Biochemist: The target is a DUF4252 domain-containing protein from a Clostridiaceae bacterium, possibly just one domain of it: MKTTWTRVISGILLMSLIFSASACQREHSSDEDDNDQVVEPIDFDDFVDIMDDLGYGMYKNYAGENVDEAYYAYSEDYKYVVMVEYYDEKSDAKDEINDMIKELDEAKRDEDFEGSIKKSGKGNYKKIVVNGEFEDYVDNFYGEMYVVIIRSDEMILMVFAQDTGKSYIKEVDKVVEELGY

The starting design is a 73-residue minibinder: NGNRVYTIPEMYEKLMAALEEALRKAAETTSPEEKKENRKLADFLIRFIIVLLGFGGMSEEGRAEKAAELFAQ

The two are predicted to dock like this:
């Protein structure tokens, strides 16, 4: 009885960590003065227009200490979720996505997650594609999940579905592409 | 009115309505596949409703009680 609710609460807390984990103060970060092309964060007004055109309903979320603004968007059938956070500083978003990577890698190493975690991007940009299944009643996650996580400067964007079926992957990938990533 | 961005309470009401609809479809259908899909959607919605309540300031204990209520449906 209470064990089941402890697992549910742990899953809820981890989801909160993904979007509102406390970030360190601005760390030493090597921002090289490089002329390479930069992937820019989507402007919020453009984000709203794209979500509206795709038929997603949006709400403004609570913004944590290091987060300037946070939003969720849900598809009309509630099968897909988009989350976007604009952090106070680029280093805050960088620290957050590195923490997410660490947690995902630990989950796979510990056999709490079975599937793929693909990472790409460089400089101001990171893209993570998670495709697999978390063990049932794992403290942090459970079940099938297809997730694309994007960092661009101070922005972290996440698009996901609680299913790894082909149609779910296709819709998540389509939303990511419509947002410019 | 064309409000494109909802508040947390507004989104809570929409998620609760979606949960009721998923549970109703699961109860009414004769298709095992549709039943399974709607039960899965209900579980997904419950988890996000609980996350939303946490962002709205509900305590860990309050969220546990609400989760028990929703999963009992």
């Amino acid at each position: 009885m209470k064990t089941t609710w402890t697992r549910v609460i742990s899953g809820i807390l981890l989801m909160s960590l993904i979007f509102s984990a406390s970030a360190c103060q601005r760390e030493h970060s090597s921002d090289e003065d490089d002329n390479d092309q930069v992937v820019e964060p989507i402007d919020f007004d453009d984000f709203v227009d794209i979500m509206d055109d795709l038929g997603y309903g949006m709400y403004k979320n609570y913004a944590g200490e290091n987060v300037d603004e946070a939003y969720y968007a849900y598809s009309e059938d509630y099968k897909y979720v988009v989350m976007v956070e604009y952090y106070d500083e680029k280093s805050d978003a960088k620290d957050e996505i590195n923490d997410m990577i660490k947690e995902l890698d630990e989950a796979k190493r510990d056999e709490d997650f079975e599937g793929s975690i693909k990472k790409s991007g460089k400089g101001n940009y990171k893209k993570i594609v998670v495709n697999g299944e978390f063990e049932d009643y794992v403290d942090n996650f459970y079940g099938e999940m297809y997730v694309v996580i994007i960092r661009s400067d101070e922005m972290i964007l996440m698009v996901f579905a609680q299913d790894t079926g082909k149609s779910y992957i296709k819709e998540v990938d389509k939303v990511v592409e419509e947002l410019g990533y | 009115n064309g409000n494109r961005v909802y508040t947390i309470p507004e989104m809570y009401e929409k998620l609760m309505a979606a949960l009721e609809e998923a549970l109703r479809k699961a109860a009414e259908t004769t298709s095992p596949e549709e039943k399974k899909e709607n039960r899965k959607l209900a579980d997904f919605l419950i988890r996000f409703i609980i996350v939303l309540l946490g962002f709205g300031g509900m305590s860990e204990e309050g969220r546990a009680e609400k989760a028990a209520e929703l999963f009992a449906q």

Where do they meet?

Structural biologist: The binder's opening loop pairs with the target strand carrying M58 and K60. Its first two helices cover an aromatic-rich patch including target Y59, Y74, Y78 and F160, while its third meets target W5 and V8. All structures and outcomes here are computed predictions, plausible but untested by experiment.

Biochemist: Take L to Q at binder position 41, in helix 2, with A to G at 64, in helix 3. The leucine rests on target Y78, and the alanine grazes target W5 and I9.

Structural biologist: Predicted affinity is about level, so the start remains the running best. Q41 hydrogen-bonds to the target backbone at D77 and Y78, perhaps offsetting the lost packing. G64 has no steady partner.

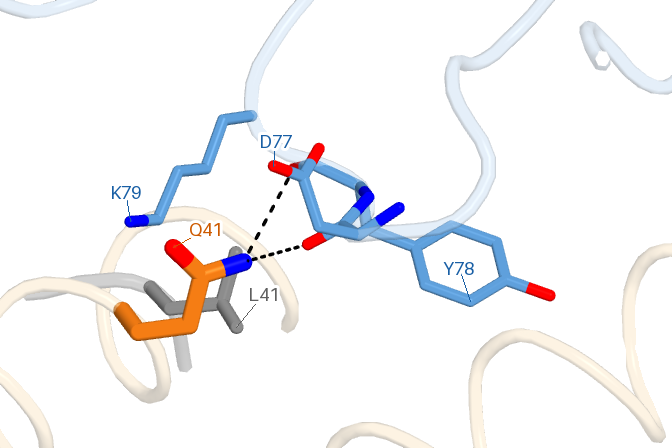
L to Q at position 41 near target D77, Y78 and K79, with the old side chain gray, the new one orange and target residues blue. The close-ups each come from a single predicted structure, whose polar contacts are dashed; the description keeps to bonds found in a majority of the models.

Biochemist: What about V to K at 51, in helix 2, and E to F at 60, in helix 3? The valine contacts target I12; the glutamate only brushes target I9.

Structural biologist: A predicted loss, so neither is kept. The binder shifts, K51 lies against target Y72, and F60 finds no lasting contact. A charge may be unwelcome in the greasy spot the valine occupies.

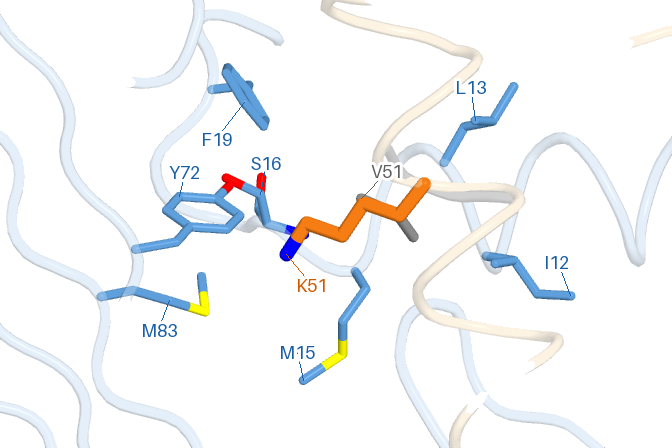
V to K at position 51, with target I12, M15 and Y72.

Biochemist: And K to L at 40 with L to W at 41, both in helix 2? The lysine salt-bridges target D163 and hydrogen-bonds to the backbone of target Q162, while the leucine sits on target Y78.

Structural biologist: Predicted affinity is far lower, and the mutant is dropped. No reliable placement emerges. Leucine cannot make the lysine's polar bonds, and tryptophan may be too bulky, but the effects cannot be separated.

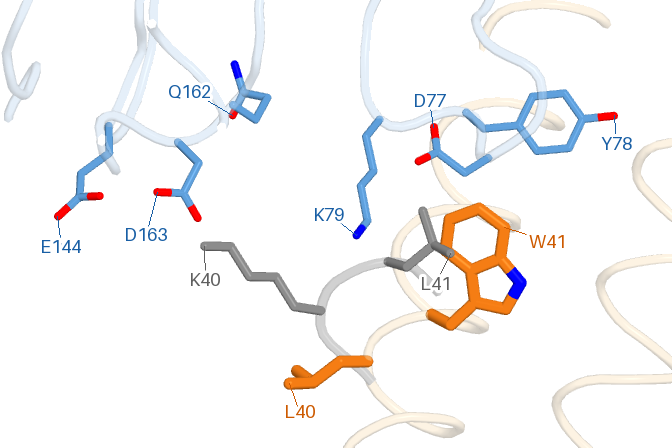
K to L at 40 and L to W at 41, with target Y78, Q162 and D163.

Biochemist: Suppose F goes to I at 48, in helix 2, and A to Y at 64. The phenylalanine touches target M15, Y74, V81 and F160; the alanine hardly reaches target W5 and I9.

Structural biologist: That brings a predicted gain and becomes the running best. The binder moves, with I48 retaining only target Y74 and Y64 reaching target I9. A smaller central side chain may let the helix reseat while the tyrosine adds packing, though neither mutation can be credited alone.

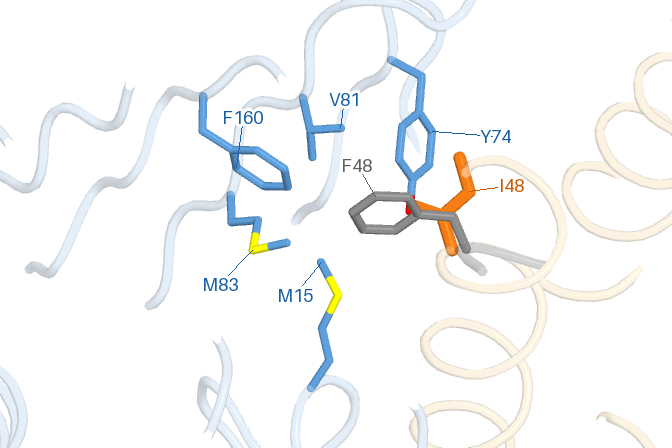
F to I at position 48, with target M15, Y74, V81 and F160.

Biochemist: On that background, how about F to V at 44 and F to L at 55, both in helix 2? The first ring lies on target V81, F160 and Q162, the second on target N61 and Y72.

Structural biologist: The predicted loss is large, so both are discarded. The model cannot place this binder with confidence. Valine probably falls short of the surface the ring at 44 covers, although the other mutation may contribute.

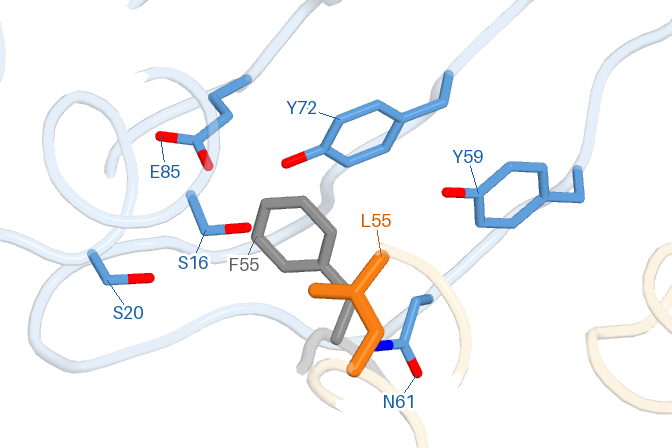
F to L at position 55, with target Y59, N61 and Y72.

Biochemist: What of V to I at 5, in the opening loop, with F to D at 55? The valine contacts target M58 and Y59, and the phenylalanine target N61 and Y72.

Structural biologist: Predicted affinity is higher, and this mutant takes over as the running best. I5 leans on target M58, while D55 hydrogen-bonds to target Y59 and lies against N61. A small polar group plausibly suits those hydrogen-bonding partners, though the isoleucine may share the credit.

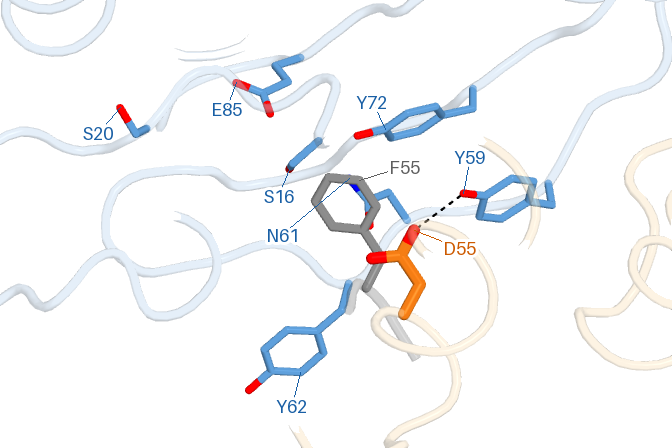
F to D at position 55, with target Y59, N61 and Y72.

Biochemist: Consider I to S at 8, in helix 1, and K to F at 40. The isoleucine skims target Y59 and K60; the lysine still bonds to target Q162 and D163.

Structural biologist: Predicted affinity is lower, so the running best stands. S8 remains marginal, and F40 merely rests on target Q162. The missing salt bridge and hydrogen bond are likely causes, consistent with the leucine mutant at 40.

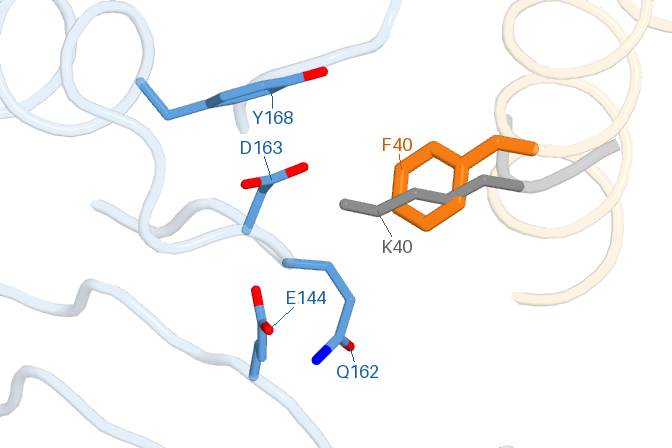
K to F at position 40, with target Q162 and D163.

Biochemist: And K to F at 14, in helix 1, with L to Y at 52, in helix 2? The lysine just grazes target Y78, and the leucine sits on target Y59.

Structural biologist: The prediction is essentially unchanged, and neither is adopted. F14 stays peripheral. In a shifted pose, Y52 reaches target M15, Y72, M83 and F160, and its backbone hydrogen-bonds to target Y59 and N61. Binder V51 and D55 give up interactions, which may cancel the benefit.

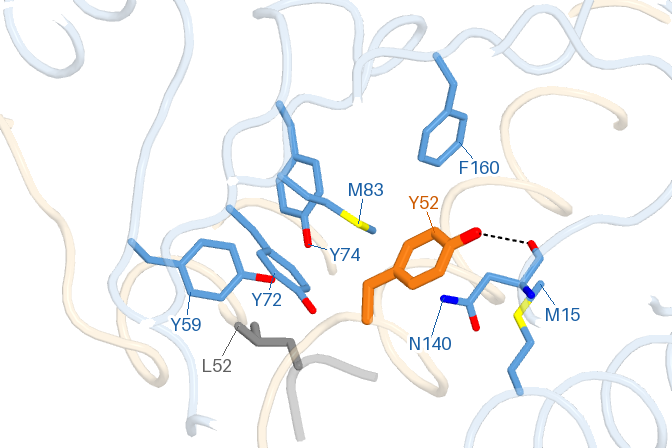
L to Y at position 52, with the old binder laid onto the new pose, near target M15, Y59, Y72 and F160.

Biochemist: How about D to S at 55 and E to Y at 60? The aspartate hydrogen-bonds to target Y59 and touches N61; the glutamate has no stable partner.

Structural biologist: A predicted tie, leaving the running best in place. S55 hydrogen-bonds to target N61, and Y60 only brushes target S10. Position 55 apparently does not need a charge.

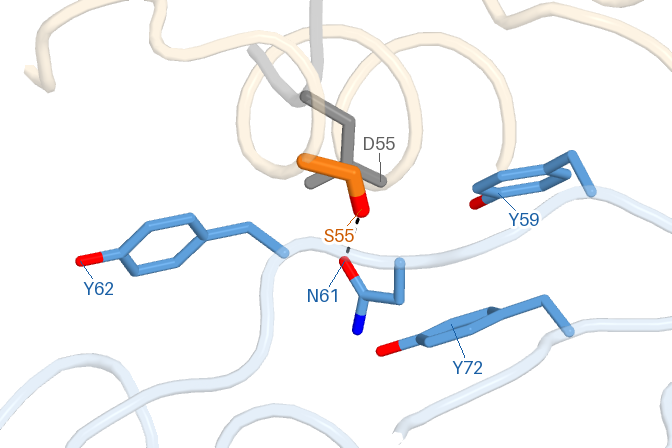
D to S at position 55, with target Y59 and N61.

Biochemist: Take G to K at 2, in the opening loop, and L to V at 52. The glycine scarcely meets target D52, while the leucine contacts target Y59.

Structural biologist: This gives a predicted loss and is set aside. K2 forms no steady contact. V52 still touches target Y59, but binder M11 loses target G57 and M58. Valine may be too short to seat the binder equally well, or losing the flexible glycine may matter.

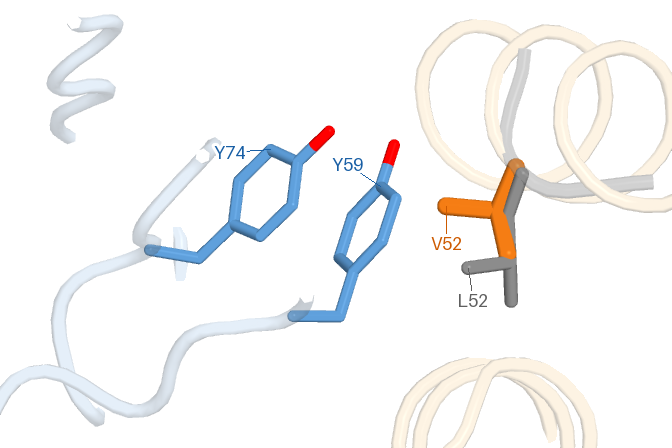
L to V at position 52, with target Y59 and Y74.

Biochemist: What happens with L to P at 15, in helix 1, and I to V at 48? The leucine lies on target Y78, the isoleucine on target Y74.

Structural biologist: Predicted affinity falls steeply, and neither is retained. There is no dependable pose. Proline probably disrupts the helix, since it lacks a backbone NH, and valine may underfill the space at 48.

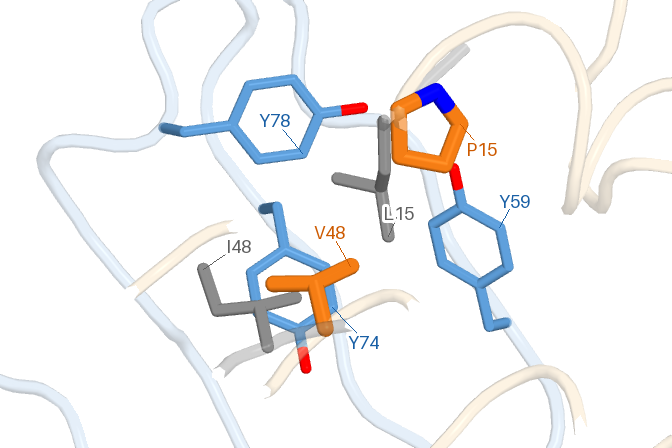
L to P at 15 and I to V at 48, with target Y59, Y74 and Y78.

Biochemist: And L to E at 15 with L to I at 52? Those leucines touch target Y78 and Y59, respectively.

Structural biologist: There is little predicted difference, so the running best stays. Both replacements keep those partners, and binder R4 gains a salt bridge to target E76. Glutamate's methylene groups may stand in for leucine against the ring.

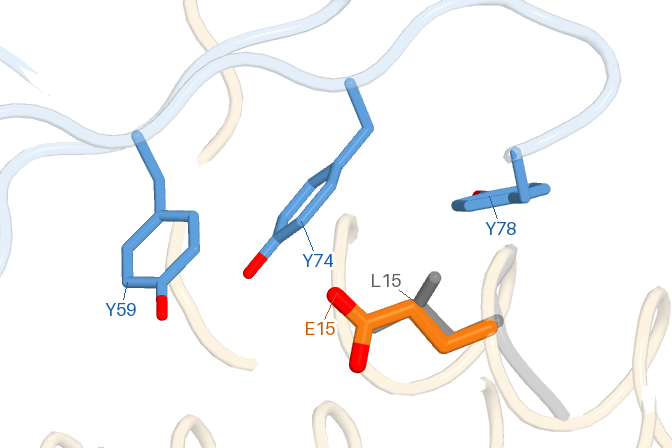
L to E at position 15, with target Y59, Y74 and Y78.

Biochemist: Suppose L goes to M at 52 and G to A at 56, also in helix 2. The leucine rests on target Y59, and the glycine has no steady contact.

Structural biologist: A predicted gain makes this the running best. M52 keeps target Y59, while A56 and binder I8 both reach target Y62. Binder D55 moves its hydrogen bond to target N61. Alanine's methyl may add packing and steady the helix, and flexible methionine may ease the fit, but their shares are unknown.

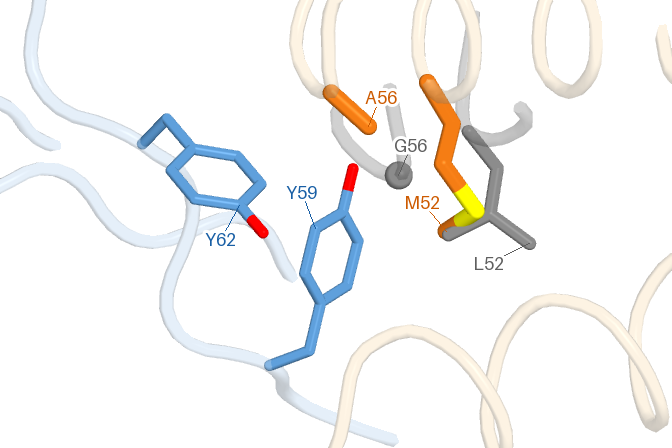
L to M at 52 and G to A at 56, with target Y59 and Y62.

Biochemist: From there, what about F to M at 44 and R to L at 47, in helix 2? The phenylalanine covers target V81, F160 and Q162, and the arginine lies along target I12.

Structural biologist: Predicted affinity is much lower, and the pair is rejected. M44 keeps target F160 and Q162 but loses V81, while L47 meets target G11 instead of I12. Together with the valine mutant, this suggests 44 needs its ring, though each comes with a second mutation.

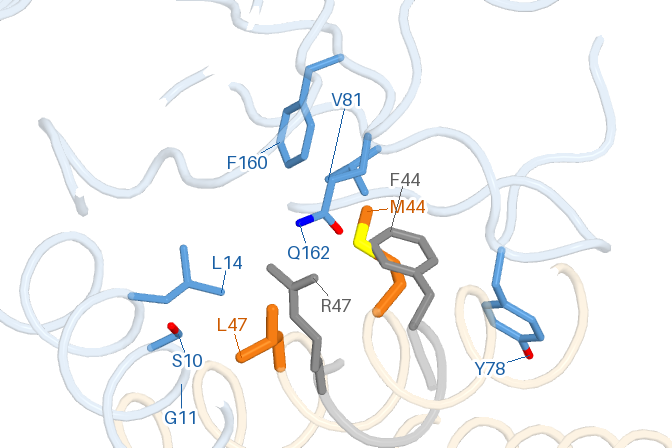
F to M at 44 and R to L at 47, with target G11, V81, F160 and Q162.

Biochemist: How do L to I at 15 and D to H at 55 fare? The leucine now touches target Y74 and Y78, and the aspartate hydrogen-bonds to target N61.

Structural biologist: They bring a predicted loss and are not kept. I15 holds both tyrosines, and H55 hydrogen-bonds to target Y59 and N61 and touches Y72. However, binder I8 and A56 lose target Y62, and binder L41 loses target Y78. The bulkier histidine may displace its neighbors.

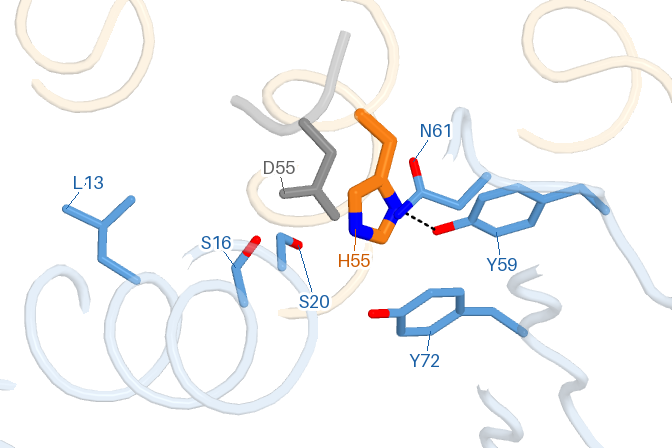
D to H at position 55, with target Y59, N61 and Y72.

Biochemist: And I to T at 5 with R to F at 47? The isoleucine contacts the target's F44, M58 and Y59, and the arginine target I12.

Structural biologist: Predicted affinity holds about steady, so nothing is carried forward. T5 retains only target M58, F47 keeps target I12, and binder R4 gains a backbone hydrogen bond to target M58. Arginine's charge seems dispensable here.

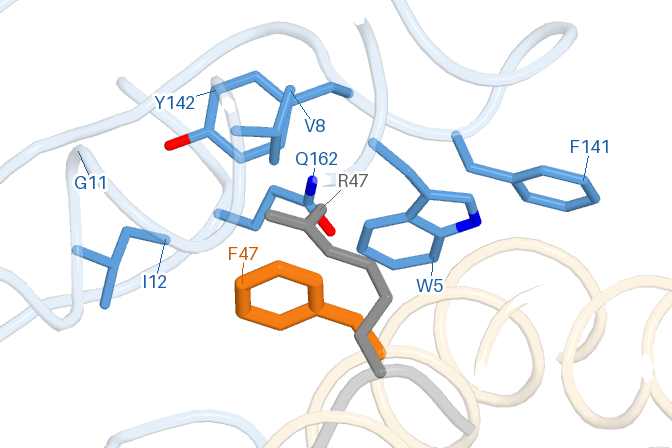
R to F at position 47, with target G11, I12 and Y142.

Biochemist: What about N to Q at 1 and Y to M at 6, both in the opening loop? The asparagine has no steady partner. The tyrosine touches target G57 and pairs backbones with target M58.

Structural biologist: Much the same predicted affinity, and the running best is unchanged. Q1 stays free, and M6 preserves both interactions, probably because backbone pairing does not require a ring.

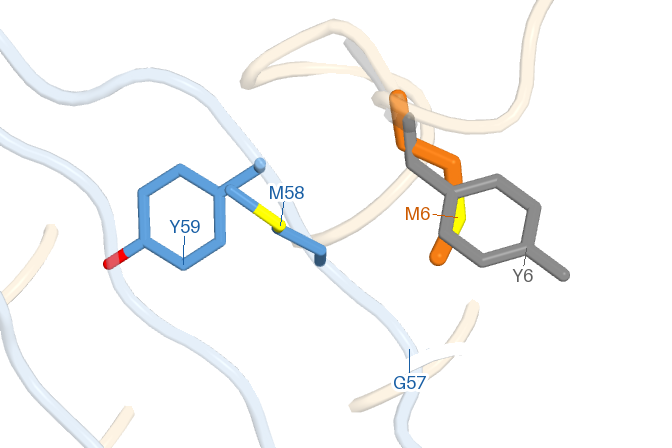
Y to M at position 6, with target G57, M58 and Y59.

Biochemist: Which design is best overall?

Structural biologist: The one carrying I5, I48, M52, D55, A56 and Y64. Its predicted affinity is far higher than the start's, and its interface is modelled with confidence, although Y64 is not among its steady contacts. Its sequence is: NGNRIYTIPEMYEKLMAALEEALRKAAETTSPEEKKENRKLADFLIRIIIVMLGDAGMSEEGRYEKAAELFAQ

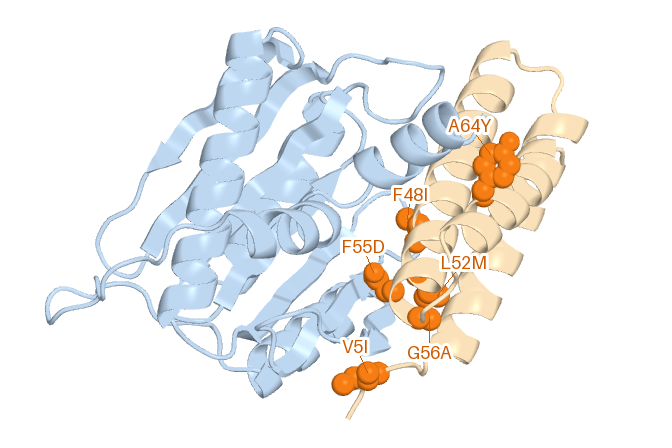
The whole final complex, with the target pale blue, the binder pale orange and side chains that differ from the start as orange spheres.

Biochemist: So what does this target want from a binder?

Structural biologist: With the caution that every mutation comes paired, the predictions favor a hydrophobic center: binder F44 over target V81 and F160, I48 on target Y74, V51 on target I12 and M52 on target Y59. Binder M11 and L15 add packing on target Y74, and L15, L41 and L45 surround target Y78.

At the edges, they favor backbone pairing between binder position 6 and target M58, lysine at 40 for target D163, a small polar residue at 55 near target N61, and alanine at 56 against target Y62. They argue against losing the ring at 44 or the lysine at 40, and against proline at 15, lysine at 51, valine at 48 or 52, and bulk at 41 or 55. Extra contacts from one side chain bring no assured predicted gain when its neighbors lose theirs.